# Designing a minibinder for an EthD family reductase

The target is an EthD family reductase: MIKLIVAIHRRPDMSPEAFHTHWRTQHAALVKNNPATQKYVRKYVQCHTTAESYAQGEAAFDGTAELWFDSAADRDAFFSDPDYLTHIQPDESRFADMTRTVFFVTEEEAVFECAVV

The starting minibinder is: SEEEDEAFAEYVLENLAKLTAKKIREILDKMEKWLEEKMKDKEMRERILARIKQAKRQDPDVFKIEGRKIIGMMAEEIAKSEELKQIFLKILNQ

All structures and effects described here come from computational prediction, and none has been measured in a binding experiment.

## Design 1: K69Q

K69Q, in the binder's fourth helix, is expected to reduce affinity relative to the starting design. The lysine lies against target F79, Y84 and Q89, hydrogen bonds to Y84 and forms a salt bridge with E92. With the shorter, neutral glutamine, the binder cannot be placed reliably. The starting interface may depend on some of those interactions, though this does not establish a general need for lysine.

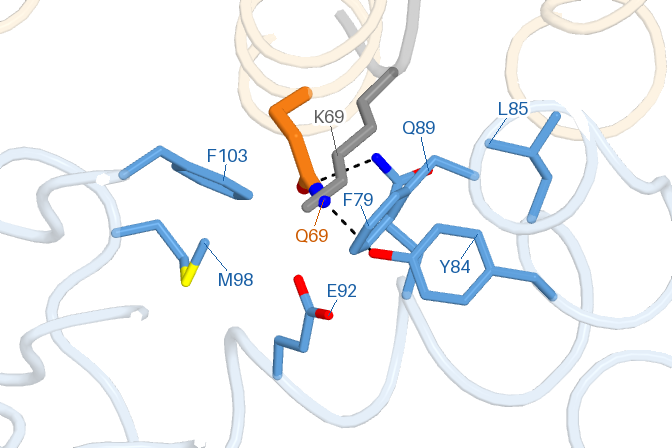
K69Q near target F79, Y84, Q89 and E92, with the old side chain in gray, the new one in orange and target residues in blue. Only one of the repeated predictions is pictured each time, with dashes for its possible hydrogen bonds; a bond that most other predictions lack is treated as absent in the text.

## Design 2: Q58Y

The loop substitution Q58Y is expected to make a weaker binder than the start. Glutamine hydrogen bonds to the backbone of target F103, whereas the tyrosine variant has no dependable binding mode. A bulky ring may be unable to reproduce the amide's geometry.

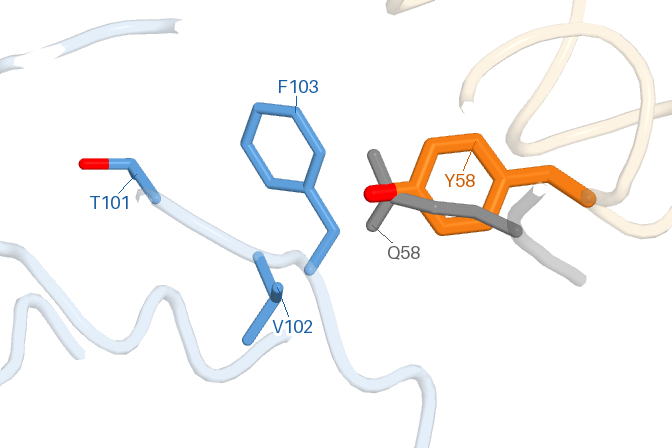
Q58Y beside target T101, V102 and F103.

## Design 3: A50S

A50S, in the third helix, is expected to reduce affinity sharply. Alanine rests against target T99, and with serine the binder's position becomes uncertain. Serine is more polar and less favorable in helices, but the contacts do not explain so large an effect.

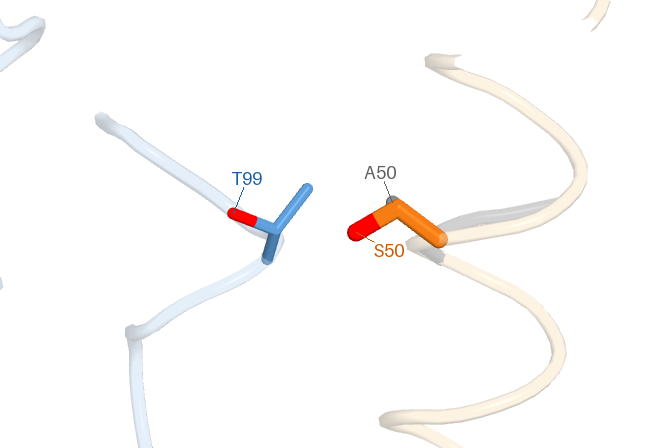
A50S near target T99, with the variant laid onto the earlier design's pose.

## Design 4: K64R

With K64R in the fourth helix, the design is expected to be a weaker binder. Lysine forms a salt bridge with target D76. Arginine keeps the positive charge yet yields no convincing complex, suggesting that side-chain shape matters too. The starting sequence remains the best design so far.

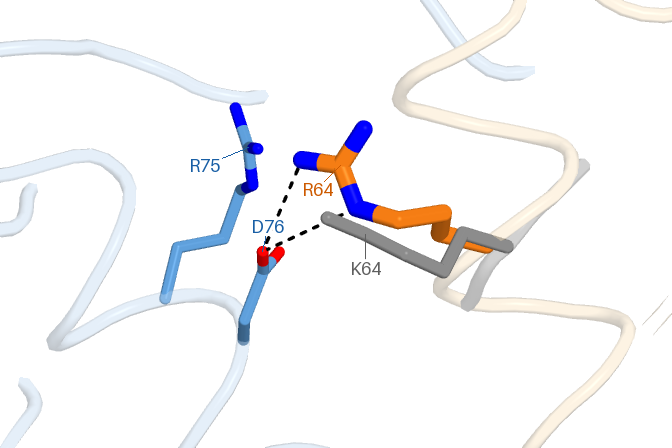
K64R next to target R75 and D76.

## Design 5: Q54K

Q54K, in the third helix, is expected to enhance affinity and is carried forward. Both side chains contact target T99 and hydrogen bond to the backbone of T101.

The differences appear elsewhere. Binder L13 and L16 now meet target L85, and binder D61 reaches target V105. Meanwhile, binder Q58, K69 and M73 lose their respective contacts with target F103, F79 and Q89. Lysine's charged amine may be a better partner for a backbone carbonyl, but the contacts single out no cause.

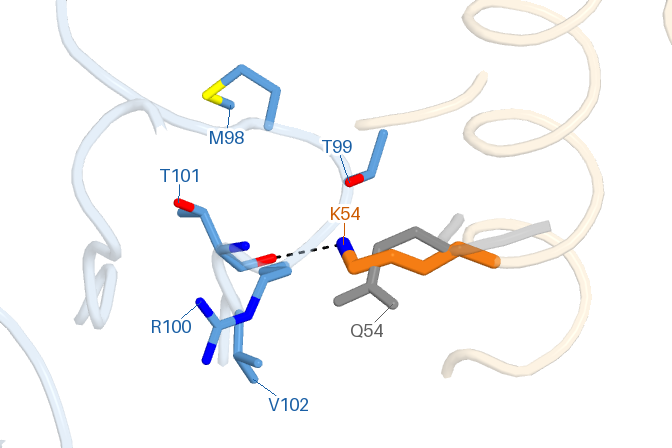
Q54K alongside the target stretch from M98 to V102.

## Design 6: R68Y

R68Y, in the fourth helix, is expected to enhance affinity greatly, and it joins Q54K in the best design so far. Arginine only grazes target D76 and S80, while tyrosine settles against both and also against F79. Its flat aromatic ring probably covers this part of the target helix better than a flexible, charged chain does.

Other contacts appear as well. Binder K54 hydrogen bonds to the backbone of target M98, binder K64 presses against target D76, and binder K69 regains target F79.

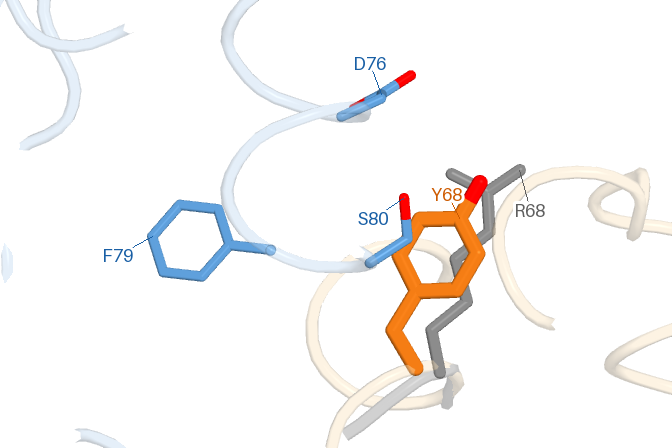
R68Y with target D76, F79 and S80.

## Design 7: R51L+D61E

The design carrying R51L+D61E is expected to be a stronger binder, so both substitutions are kept. In the third helix, arginine touches target M98, whereas leucine touches both M98 and T99. In the fourth, glutamate preserves aspartate's salt bridge with target R75 and its contacts with R75 and V105. The extra contacts that binder K54, K64 and K69 made in design 6 disappear.

Leucine plausibly suits the nonpolar methionine, and glutamate's length may ease the salt bridge. Because they arrive together, neither can be credited alone.

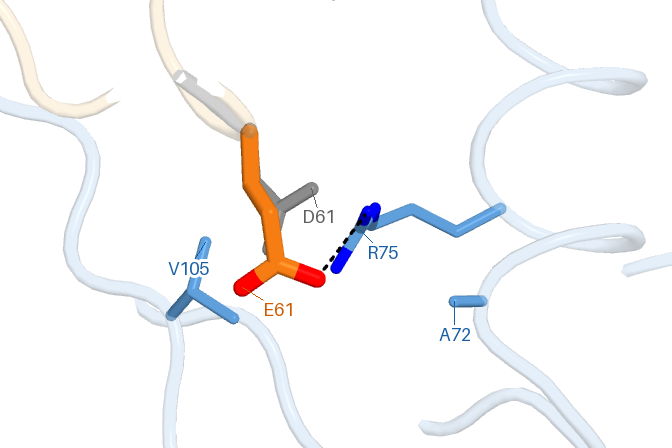
D61E near target A72, R75 and V105.

## Design 8: I70M

I70M, in the fourth helix, is expected to leave affinity about the same and is not kept. Isoleucine and methionine both only brush target Q89, although binder K69 gains closer contact with target Y84. The position seems too peripheral for this exchange of hydrophobic side chains to matter.

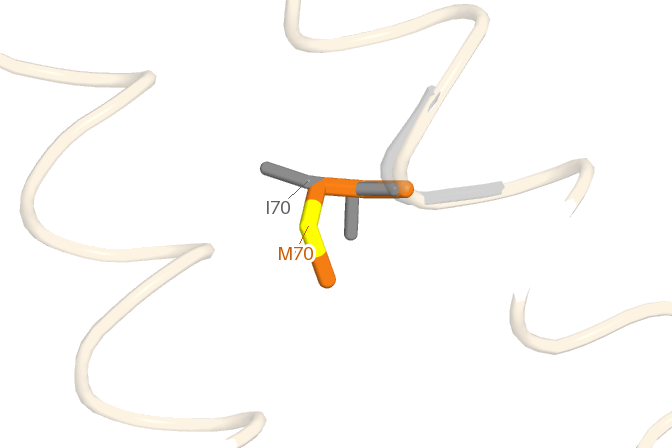
I70M, with no target residue close enough to be drawn.

## Design 9: I65V

I65V, also in the fourth helix, is expected to reduce affinity. Isoleucine nestles among target L4, R75, F79 and F103. Valine, one carbon smaller, keeps R75 and F79 but no longer reaches L4 or F103. It probably leaves this largely hydrophobic patch underfilled, and I65 stays.

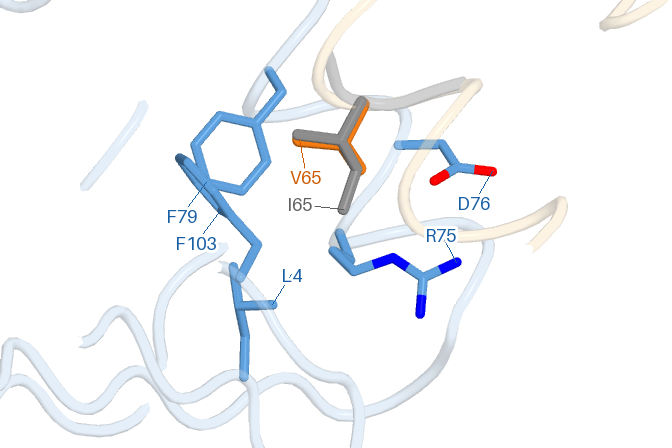
I65V among target L4, R75, D76, F79 and F103.

## Design 10: E76P

Little change in affinity is expected from E76P. Neither residue at this fourth-helix position makes a lasting contact with the target, though binder I65 loses touch with target L4. Proline often disrupts helices, but any distortion here appears to be tolerated. The best design so far keeps its glutamate.

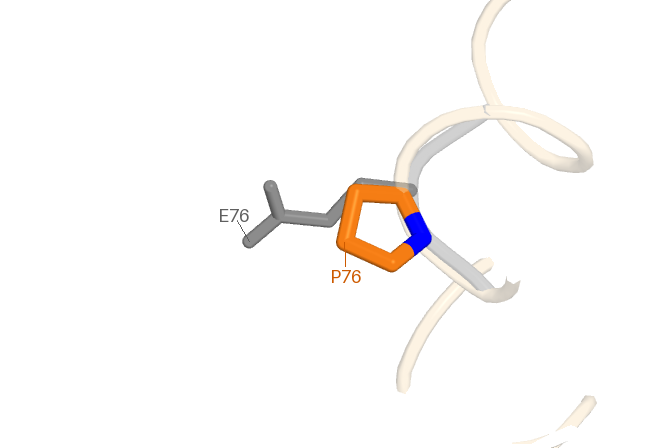
E76P in the binder, with no target residue near enough to show.

## Design 11: A50R+Y68L

A50R+Y68L is expected to give a weaker binder and is set aside. In the third helix, A50 by now only skims target T99, while arginine lies against it and adds a hydrogen bond. In the fourth, leucine retains tyrosine's contact with target S80 but gives up D76 and F79, although binder K64 gains contact with D76. Losing the ring may outweigh the gains, but the paired substitutions leave that unproven.

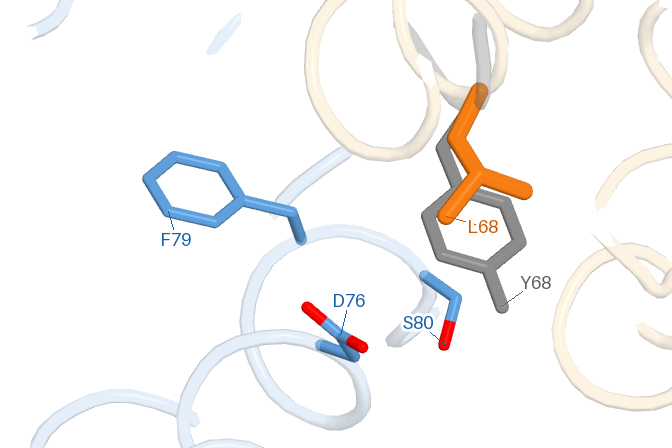
Y68L beside target D76, F79 and S80.

## Design 12: K69V

K69V is expected to bind about as strongly as the best design so far and is not carried forward. Here lysine hydrogen bonds to target Y84, forms a salt bridge with E92, touches Q89 and F103, and has a backbone hydrogen bond with Q89. Valine merely rests against Q89.

The contacts do not explain why so much can be lost at so little cost. Perhaps lysine's polar interactions only just repay the cost of shedding water. The contrast with K69Q could reflect either the different side chain or the substitutions adopted since then.

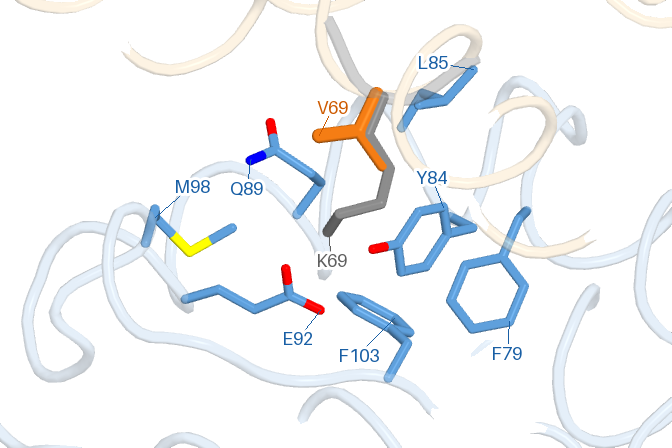
K69V near target F79, Y84, Q89, E92 and F103.

## Design 13: A17S

In the first helix, A17S is expected to leave affinity essentially unchanged. Both alanine and serine make only glancing contact with target S80, so the added hydroxyl seems to have little to engage. Alanine is retained.

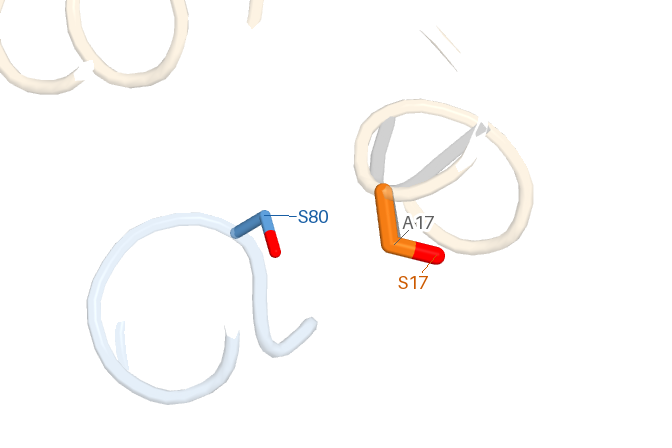
A17S near target S80.

## Design 14: Y68T+K69N

Y68T+K69N, at neighboring fourth-helix positions, is expected to reduce affinity and is not adopted. Threonine reaches target S80 but misses D76 and F79. Asparagine keeps the contact and backbone hydrogen bond with target Q89 while losing Y84, E92 and F103. Since K69V is tolerated, the missing tyrosine is the likelier cause, though asparagine may contribute.

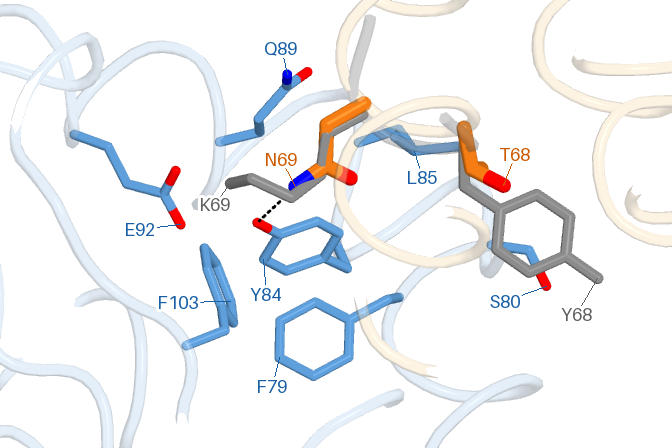
Y68T+K69N with target F79, S80, Y84, Q89 and E92.

## Design 15: Y68K+G72W

With Y68K+G72W, both in the fourth helix, the design is expected to be a weaker binder. Lysine gives up tyrosine's broad contact and scarcely reaches target S80. Glycine sits at the fringe of target L85 and Q89, whereas tryptophan covers L85 and T86 and hydrogen bonds to the L85 backbone.

Elsewhere, binder L13, A50 and K54 gain contacts with target T86, T99 and M98, respectively, while binder I65 loses target L4 and binder K69 loses target F103. The added contacts apparently cannot make up for those lost, and neither substitution is kept.

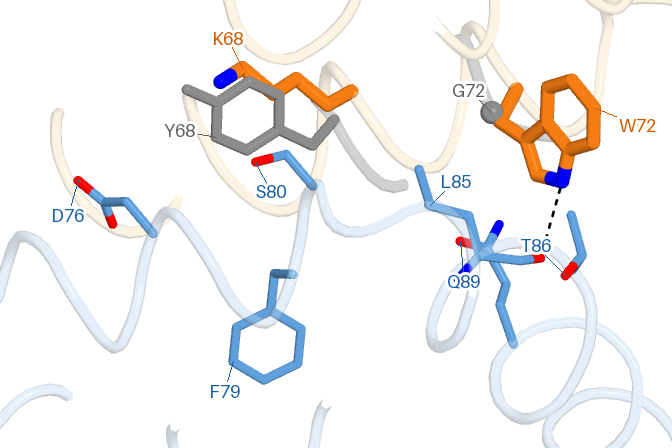
Y68K+G72W near target D76, F79, S80, L85, T86 and Q89.

## Design 16: E66R+Y68R

E66R+Y68R is expected to reduce affinity greatly and is dropped. Before these fourth-helix changes, E66 leans on target F103 and Y68 spans target D76, F79 and S80. Afterward, no reliable binding arrangement emerges. Undoing R68Y probably accounts for part of the loss, and reversing the charge at position 66 may add to it, but their effects cannot be separated.

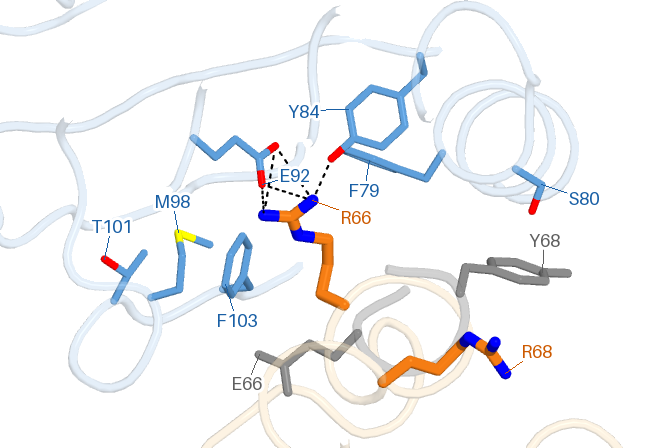
E66R+Y68R with target F79, S80, Y84, E92, M98, T101 and F103.

## What this target wants from a binder

The best design overall is design 7, which carries R51L+Q54K+D61E+R68Y and is expected to be a far stronger binder than the start. Its interface is predicted with confidence.

Its sequence is: SEEEDEAFAEYVLENLAKLTAKKIREILDKMEKWLEEKMKDKEMRERILALIKKAKRQDPEVFKIEGYKIIGMMAEEIAKSEELKQIFLKILNQ

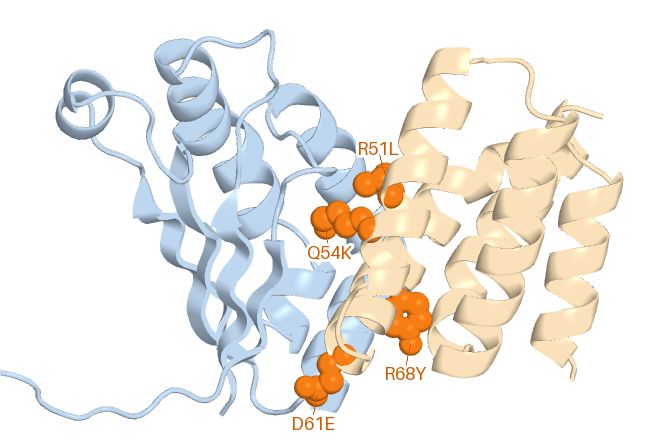
The final complex, with the target in pale blue, the binder in pale orange and side chains that differ from the start as orange spheres.

The predictions favor an interface built mainly on the binder's fourth helix. The clearest preferences are an aromatic tyrosine at 68, lying across target D76, F79 and S80, and an isoleucine at 65, large enough to reach target L4 and F103. Binder V62 and E66 also contact F103. Beside them, an acidic residue at 61 and a lysine at 64 pair with target R75 and D76, respectively. Binder K69 makes several polar interactions, yet valine does about as well in the final background.

On the third helix, the favored design presents a nonpolar leucine at 51 to target M98 and T99, and a hydrogen-bonding lysine at 54 to the backbone of target T101. From the first helix, L13 adds hydrophobic contact with target P82 and L85. The substitutions tried at binder positions 17, 70 and 76 make little difference.

The predictions argue against shortening I65 or replacing Y68, since every paired substitution that removes the tyrosine is expected to reduce affinity, even when it adds contacts elsewhere. In the starting background they also disfavor A50S, Q58Y, K64R and K69Q, so even conservative changes at the interface deserve caution.